Nanobody binding to a GIY-YIG nuclease family protein

The target is a GIY-YIG nuclease family protein from Roseivirga pacifica.

Target sequence: MFFVYVLVSKVDLSTYVGFTSDLEARLKRHNAGETKSLRSKIPLVIAYYEAYRTQEMAIAREQELKKNRSAKERLFNRIFPNGPFV

Starting binder, a nanobody, numbered sequentially from its first residue: QVQLVESGGGLVQAGGSLTLSCVASGRTLSTFGIGWFRQAPGKEREFVAAISVNGATINYADSVKGRFTISRDDAKNTVYLQMNSLKPEETAVYYCAADWSYIDPDDPDEYDYWGQGTQVTVSS

Predicted starting complex, target first:
């Protein structure tokens, strides 16, 4: 299974969309500072994830959430109706 | 949907001060990080300042650090940009913009919603 996930920062409530084959391992690497753009936002938690049977499906969904305002808005309205939280 | 409306622009002498406001409607500002950008005639939009969803992180362009202050008042659904010691080269249309994520707050391509802008003119 391949996962598209949303993180929330405990520091400033920033959100980040990513994809991985291993959620636990990927979250640990983010919180270890391995993602430059997220270093100032640690600690991070997983707020949401979706599972896909293929890597191609997960990549397509990740790109949709990053590039398509309406798709991102629909998801974030469902999972963050009053804004991001931890 | 959120609508952003800037106000507070105008004519000011060099060395003067001005406060810009960005008022949101349709959705609360507690949903978004907010950025201020400016565009002078014939130039690209440039980053000025941004404030995170909860106000815990604030970012400024190097050219305005120490002179400009961004703040938010979620009860009034408003973000402010206090501009002090204004320079003639800061003459531009100033835009507020909203971003769900607040990861790269200085990148205009990261912002989903934009105001119409307010003109600031700094005379020498």

All structures and binding outcomes described here are computed by models; none has been measured.

1. Does Ile34→Met/Trp100→Tyr weaken binding? Result: No, it is predicted to strengthen it, and this mutant becomes the best design so far. In CDR3, Trp100 packs on the target's Lys72, Glu73 and Phe76. Tyr100 keeps that packing, and its backbone gains a hydrogen bond to Thr15. Ile34, in CDR1, has no steady contact before or after. Elsewhere, binder Ser30 now bonds to the backbone of Asn82 and Val53 reaches Pro84, while Ser101 loses a bond to Thr15. A smaller aromatic ring apparently still suits this patch, though the two mutations cannot be separated.

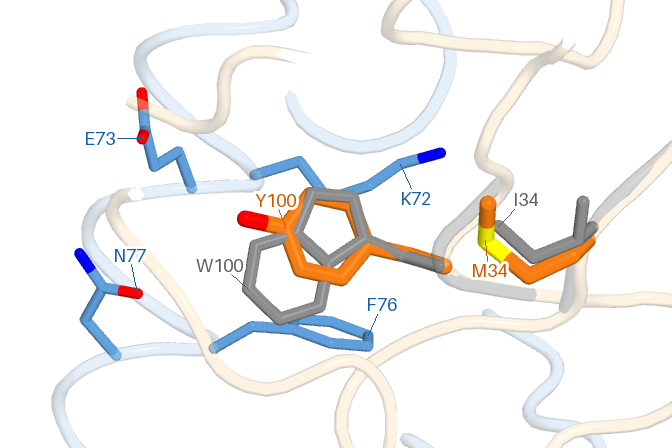
Ile34→Met and Trp100→Tyr, with the old side chains gray, the new ones orange and target residues Lys72, Glu73, Phe76 and Asn77 blue. These views use one predicted model apiece and draw its polar contacts as dashes; the text goes by what most predictions agree on, which may be fewer bonds.

2. Is the Ala56→Arg/Tyr113→Asn variant predicted to be the better binder here? Result: No, it is predicted worse, so the best design so far stays. In CDR2, Ala56 packs on the target's Asp12; Arg56 only grazes Lys10, Val11 and Asp12. In CDR3, Tyr113 packs on Arg69 and hydrogen-bonds to Glu73, and Asn113 does neither. New bonds from binder Tyr100 to Glu73 and from Ser101 to Lys72 do not make up for this in the prediction. A likely reason is that asparagine has no ring to lay against Arg69.

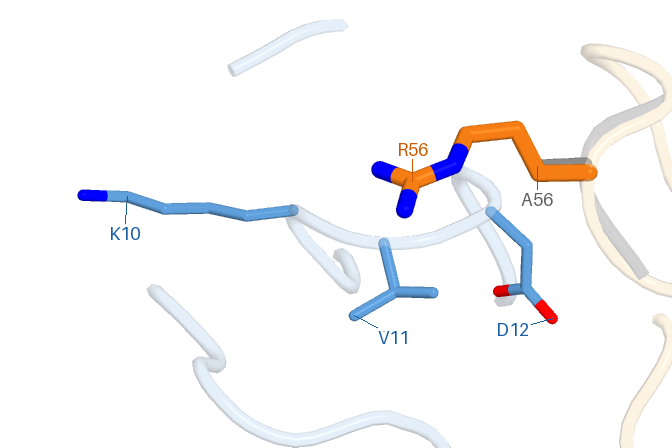
Ala56→Arg beside target residues Lys10, Val11 and Asp12.

3. Does Thr57→Val/Tyr100→Lys give this binder better affinity for the target than the best design so far has? Result: No, the predicted affinity is far poorer, and the mutant is dropped. Thr57, in CDR2, packs on and hydrogen-bonds to the target's Asp12; Tyr100 packs on Lys72, Glu73 and Phe76. For the mutant, the model finds no placement it can trust, so there are no new contacts to read. Lys100 probably suits the site badly, since it trades an aromatic ring for a positive charge near Lys72.

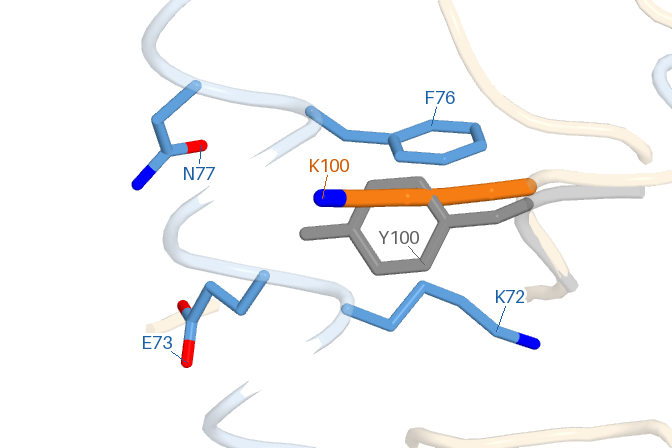
Tyr100→Lys, laid onto the earlier design's pose, near target residues Lys72, Glu73, Phe76 and Asn77.

4. Would Thr31→Leu/Asp112→Asn hurt how this binder sticks to the target? Result: Yes, it's predicted to hurt, and the best design so far is kept. Thr31, in CDR1, lightly touches the target's Asn82, Gly83 and Pro84; Leu31 touches the same stretch just as lightly. In CDR3, Asp112 packs on Arg69 and bonds to it through its backbone, and Asn112 keeps only the packing. Binder Arg27 gains a salt bridge with Glu73, but Ser30 loses its bond to Asn82. Losing a negative charge beside Arg69 may be part of the cost.

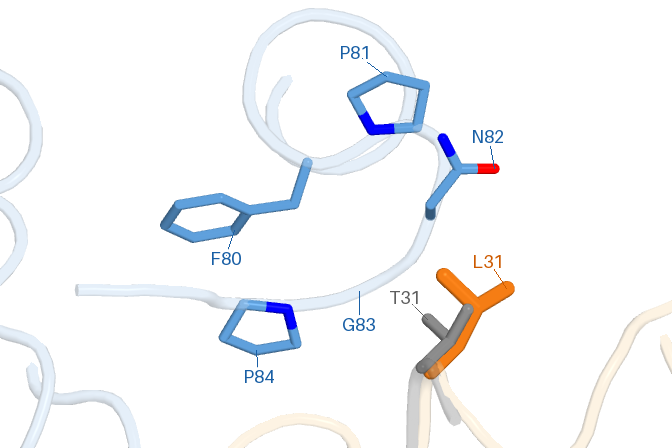
Thr31→Leu near target residues Phe80, Pro81, Asn82, Gly83 and Pro84.

5. Does the Ser30→Arg/Asn54→His variant hold on to the target more tightly? Result: Seemingly not; its predicted grip loosens a great deal, and the best design so far stands. Ser30, in CDR1, hydrogen-bonds to the backbone of the target's Asn82, and Asn54, in CDR2, packs on Asp12 and Leu13. The model cannot settle where the mutant sits, so neither mutation can be singled out. Histidine's greater bulk at position 54 is one possible problem.

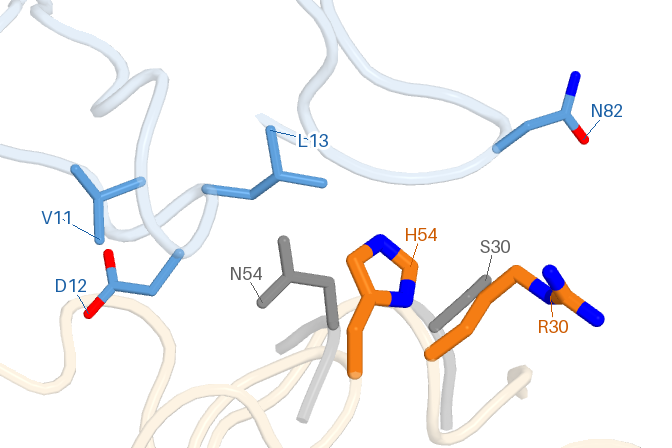
Ser30→Arg and Asn54→His near target residues Val11, Asp12, Leu13 and Asn82.

6. After Thr57→Arg/Tyr100→Met, does the binder bind the target more or less avidly? Result: Far less avidly, by the prediction, and the mutant is set aside. Arg57 still packs on the target's Asp12 but swaps its hydrogen bond there for one to the backbone of Ser40. Met100 keeps every contact listed for Tyr100. Around them, binder Ser30, Val53 and Ala56 each lose a contact. Methionine's lack of an aromatic ring may matter, but the contacts alone don't account for so large a drop.

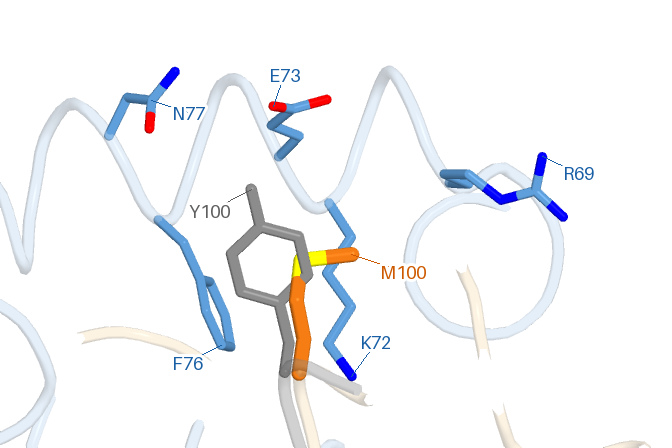
Tyr100→Met near target residues Arg69, Lys72, Glu73, Phe76 and Asn77.

7. Does Arg27→Tyr/Ser101→Asn weaken binding? Result: Yes, it is predicted to, and the best design so far remains. Yet the contacts grow. In CDR1, Arg27 hydrogen-bonds to the target's Asn77, while Tyr27 bonds to and packs on both Glu73 and Asn77. In CDR3, Asn101 keeps Ser101's backbone pairing with Thr15 and adds bonds to Thr15 and Lys72. The contacts don't explain the result; the loss of a positive charge near Glu73 is one possibility.

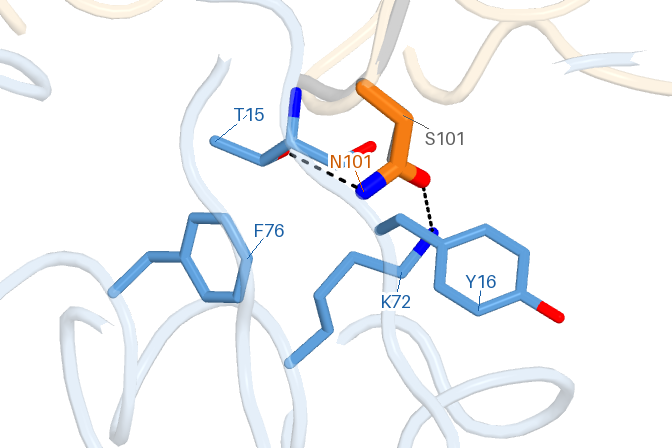
Ser101→Asn near target residues Thr15, Tyr16, Lys72 and Phe76.

8. Is the Tyr102→Gly/Tyr113→Phe variant predicted to be the better binder here? Result: No, predicted worse, and it is not carried forward. Tyr102, in CDR3, holds the target's Ser14 and Lys41 through backbone hydrogen bonds; Gly102 keeps only the one to Lys41. Tyr113 loses its packing on Arg69 and its bond to Glu73, and Phe113 merely brushes Glu73. Binder Ile103 does gain packing on Leu38 and Lys41. Phenylalanine has no hydroxyl, which would explain the missing bond to Glu73.

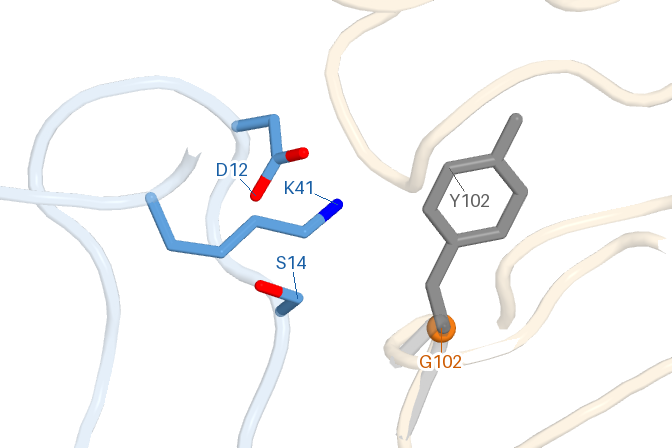
Tyr102→Gly near target residues Asp12, Ser14 and Lys41.

9. Does Ser52→Arg/Tyr113→Leu give this binder better affinity for the target than the best design so far has? Result: No, far poorer affinity is predicted, and the best design so far holds its place. Ser52, in CDR2, packs on the target's Asp12, and Tyr113 serves Arg69 and Glu73. The mutant's position is too uncertain to read contacts from. Leucine offers neither the ring nor the hydroxyl of Tyr113, a plausible part of the loss, but Arg52 may contribute as well.

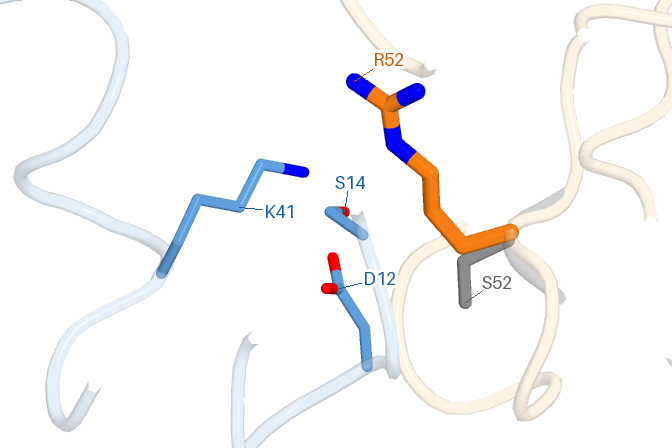
Ser52→Arg, laid onto the earlier design's pose, near target residues Asp12, Ser14 and Lys41.

10. Would Thr57→Asn/Ile103→Phe hurt how this binder sticks to the target? Result: Yes, and the predicted harm is large; the mutant is discarded. Asn57 keeps both the hydrogen bond to and the packing on the target's Asp12. In CDR3, Ile103 packs on Thr15, whereas Phe103 packs on Tyr16, Ser37 and Leu38. Meanwhile the backbone bonds from binder Tyr100 to Thr15 and from Tyr102 to Ser14 disappear. The bulkier phenylalanine may be pushing the loop out of place.

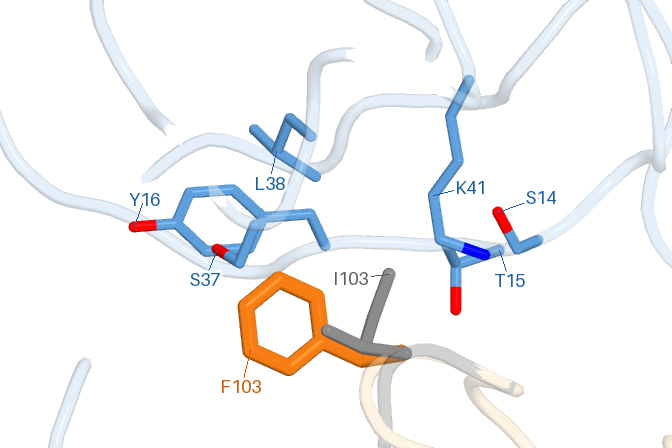
Ile103→Phe near target residues Ser14, Thr15, Tyr16, Ser37, Leu38 and Lys41.

11. Does the Ser52→Asn/Tyr100→Trp variant hold on to the target more tightly? Result: Seemingly not; its grip is predicted to be far weaker, and the best design so far is unchanged. Trp100 repeats the contacts of Tyr100. Asn52 replaces Ser52's packing on the target's Asp12 with a hydrogen bond to that residue's backbone, while binder Asn54 and Ala56 stop packing on Asp12. Arg27 gains a salt bridge with Glu73, without rescuing the prediction. The larger Asn52 may be crowding its neighbors.

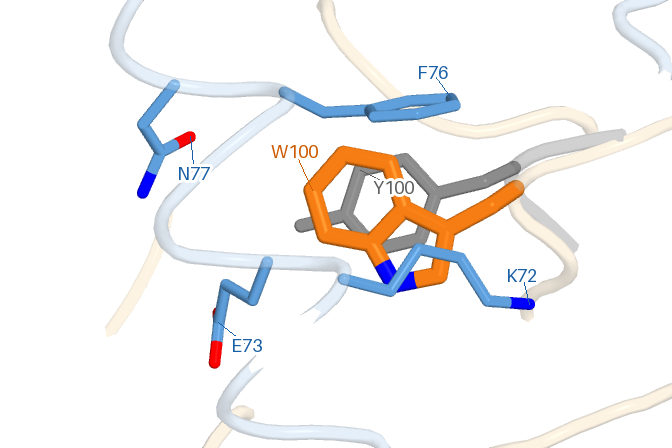
Tyr100→Trp near target residues Lys72, Glu73, Phe76 and Asn77.

12. After Arg27→Lys/Leu29→Ile/Thr31→Ser, does the binder bind the target more or less avidly? Result: More avidly, it is predicted, and this mutant becomes the best design so far. All three positions are in CDR1. Lys27 keeps the hydrogen bond to the target's Asn77, and also the positive charge. Residue 29 has no steady contact in either form. Ser31, like Thr31, only skims the target, now at Phe80, Gly83 and Pro84. With so little changed, the contacts don't explain the gain.

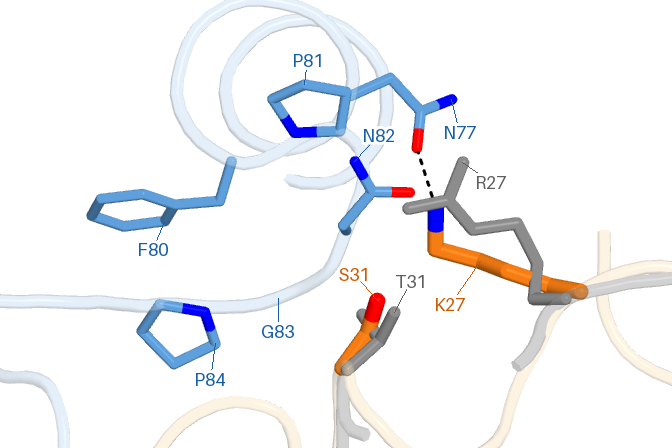
Arg27→Lys and Thr31→Ser near target residues Asn77, Phe80, Pro81, Asn82, Gly83 and Pro84.

13. Does Tyr100→Arg/Tyr102→Gly weaken binding? Result: Yes, severely, according to the prediction, so the best design so far stays. Tyr100 packs on the target's Lys72, Glu73 and Phe76, and Tyr102 makes backbone bonds to Ser14 and Lys41. No dependable pose emerges for the mutant. Arg100 gives up the ring and sets a positive charge near Lys72, a likely handicap, though Gly102 changes at the same time.

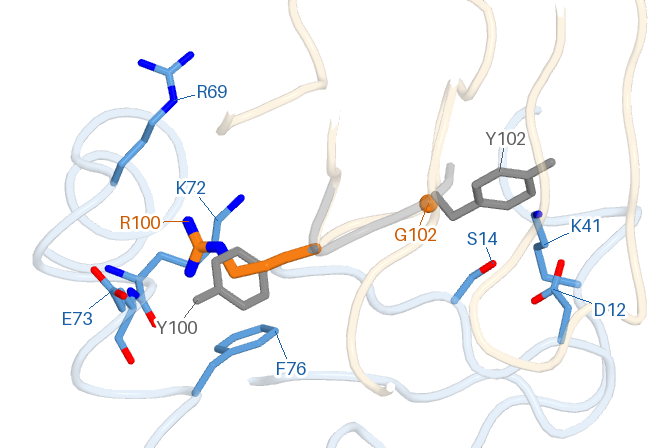
Tyr100→Arg and Tyr102→Gly, laid onto the earlier design's pose, near target residues Asp12, Ser14, Lys41, Arg69, Lys72, Glu73 and Phe76.

14. Is the Tyr102→Leu/Asp104→Pro variant predicted to be the better binder here? Result: No, predicted far worse, and it goes no further. Tyr102 bonds through its backbone to the target's Ser14 and Lys41; Asp104, also in CDR3, only skims Ser37. The model gives the mutant no reliable position. Proline restricts the backbone, which may disturb a loop that relies on backbone bonds.

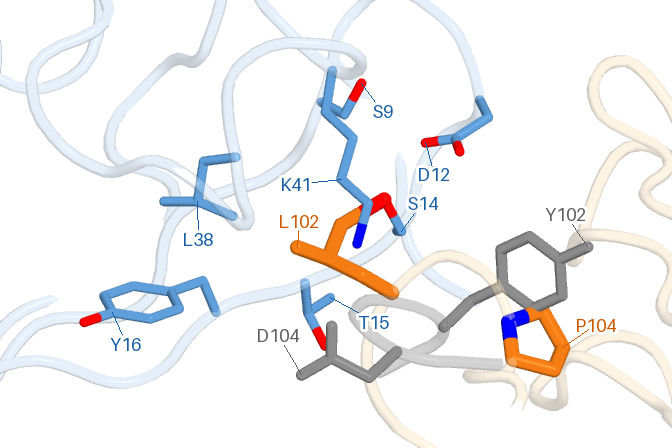
Tyr102→Leu and Asp104→Pro near target residues Ser9, Asp12, Ser14, Thr15, Tyr16, Leu38 and Lys41.

15. Does Tyr102→His/Ile103→Met give this binder better affinity for the target than the best design so far has? Result: No, poorer affinity is predicted, and the best design so far survives. Met103 packs more widely than Ile103, on the target's Ser14, Thr15, Tyr16, Leu38 and Lys41. But His102 keeps only the backbone bond to Lys41, losing Ser14, and binder Tyr100 loses its backbone bond to Thr15. Those lost bonds may outweigh the added packing.

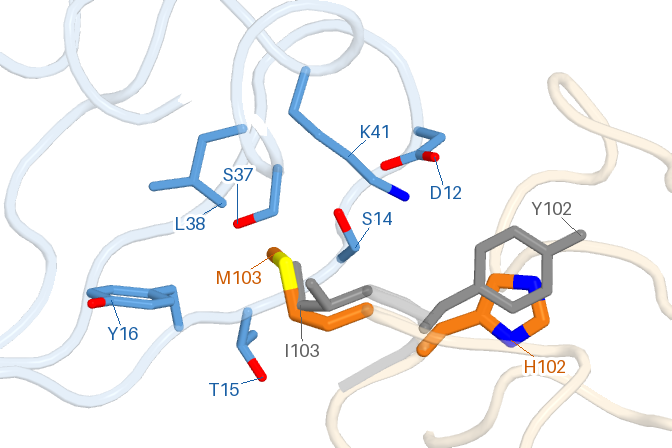
Tyr102→His and Ile103→Met near target residues Asp12, Ser14, Thr15, Tyr16, Ser37, Leu38 and Lys41.

16. Would Ser52→Asp/Tyr111→Phe hurt how this binder sticks to the target? Result: Yes, it's predicted to hurt badly, and the mutant is rejected. Ser52 packs on the target's Asp12, while Tyr111, in CDR3, just touches Arg69. The mutant has no well-defined placement. Asp52 would bring a second negative charge up to Asp12, and the two should repel.

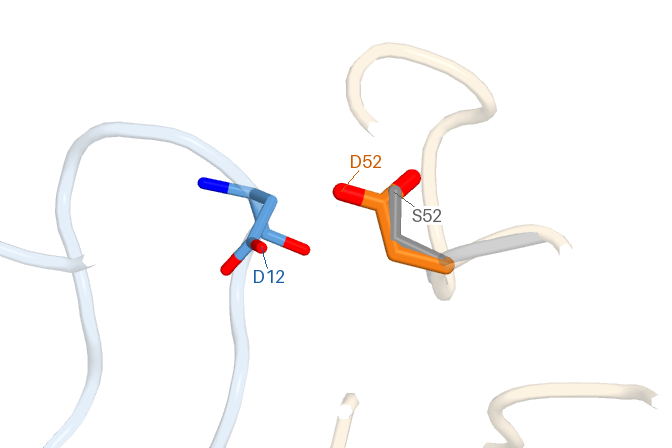
Ser52→Asp, laid onto the earlier design's pose, near target residue Asp12.

17. Does the Ser30→Arg/Asp104→Asn variant hold on to the target more tightly? Result: Seemingly yes, by the prediction, and it becomes the best design so far. Arg30 gives up Ser30's hydrogen bond to the backbone of the target's Asn82 and only skims Asn82, Gly83 and Pro84. Asn104 touches Ser37 as lightly as Asp104 did. The contacts don't explain the improvement, but they show that Arg30 can be tolerated in a mutant with a good prediction.

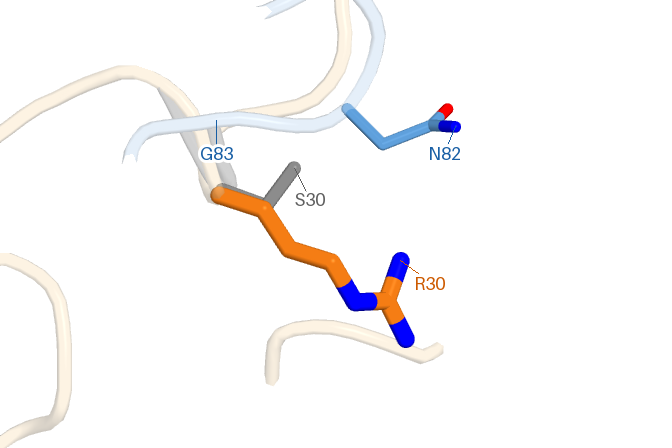
Ser30→Arg near target residues Asn82 and Gly83.

18. After Gly33→Ala/Tyr102→Gly, does the binder bind the target more or less avidly? Result: More avidly, the prediction says, and this mutant is the new best design so far. Residue 33, in CDR1, has no steady contact in either form. Gly102 keeps both backbone bonds, to the target's Ser14 and Lys41. Nearby, Ser101 gains a bond to the backbone of Thr15, and Ile103 adds packing on Ser14 and Lys41. Since residue 102 works through its backbone, losing the side chain apparently costs little here.

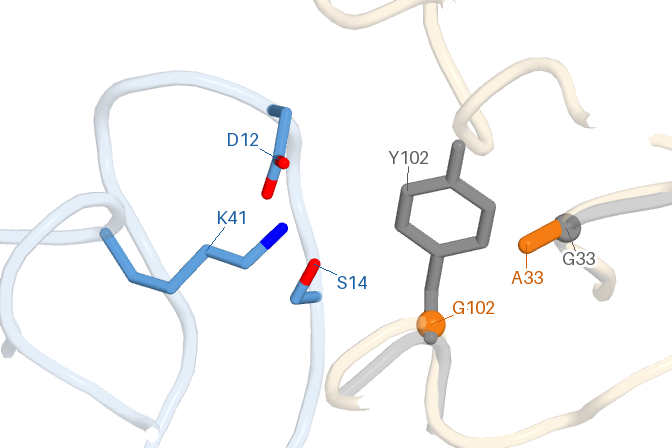
Gly33→Ala and Tyr102→Gly near target residues Asp12, Ser14 and Lys41.

19. Does Ser31→Glu/Val53→Leu weaken binding? Result: Yes, by a wide margin in the prediction, and the best design so far is kept. Ser31 lightly touches the target's Gly83 and Pro84; Val53, in CDR2, packs on Leu13 and Pro84. The mutant's pose is too unsure to interpret. Leucine may be too large for the space valine fills, but Glu31 could be at fault instead.

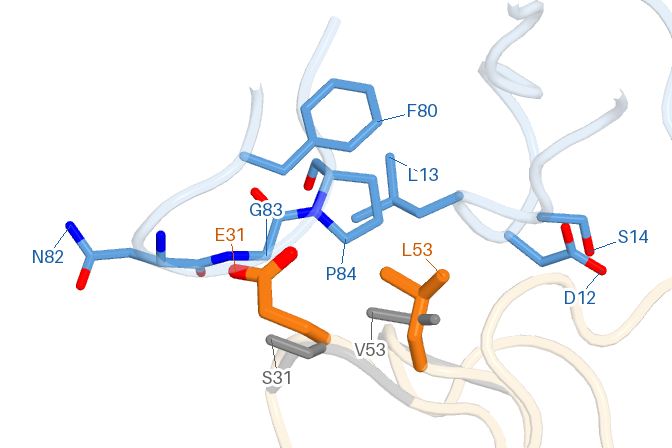
Ser31→Glu and Val53→Leu, laid onto the earlier design's pose, near target residues Asp12, Leu13, Ser14, Phe80, Asn82, Gly83 and Pro84.

The overall best is the Gly33→Ala/Tyr102→Gly mutant, predicted to bind far better than the starting design.

Final binder sequence: QVQLVESGGGLVQAGGSLTLSCVASGKTIRSFAMGWFRQAPGKEREFVAAISVNGATINYADSVKGRFTISRDDAKNTVYLQMNSLKPEETAVYYCAADYSGINPDDPDEYDYWGQGTQVTVSS

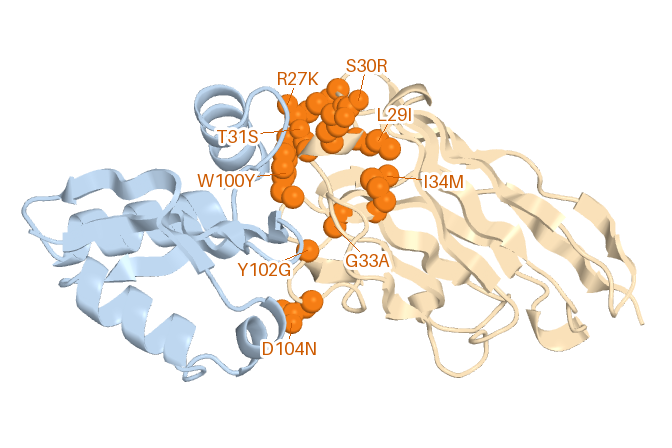
The whole final complex, with the target pale blue, the binder pale orange and the side chains that differ from the start shown as orange spheres.

What does this target want from a binder? Most mutations were tried in company, so these lessons are what the predictions favor, not proof. At position 100, they favor tyrosine against the target's Lys72, Glu73 and Phe76; every mutant with lysine, arginine or methionine there fares far worse, and so does the one that brings tryptophan back. At position 113, they favor tyrosine, with a ring for Arg69 and a hydroxyl for Glu73; asparagine, phenylalanine and leucine all appear in losing mutants.

Around Asp12, the predictions favor small CDR2 side chains: Ser52, Ala56 and Thr57, with Asn54 and Val53 alongside. Every replacement tried at these five positions sits in a losing mutant, so bulk or added charge is best avoided there. In CDR3, residues 101 and 102 hold Thr15, Ser14 and Lys41 largely through the backbone. Glycine at 102 succeeds in one setting and fails in two others, so its value depends on its partners. Ile103 is favored over phenylalanine or methionine, and Asp112 over asparagine beside Arg69.

CDR1 looks more forgiving: lysine at 27, arginine at 30 and serine at 31 all sit in the final design, though tyrosine at 27 and leucine or glutamate at 31 belong to losing mutants. Above all, more contacts do not always mean a better prediction, so it pays to protect the backbone bonds and the close fit before adding reach.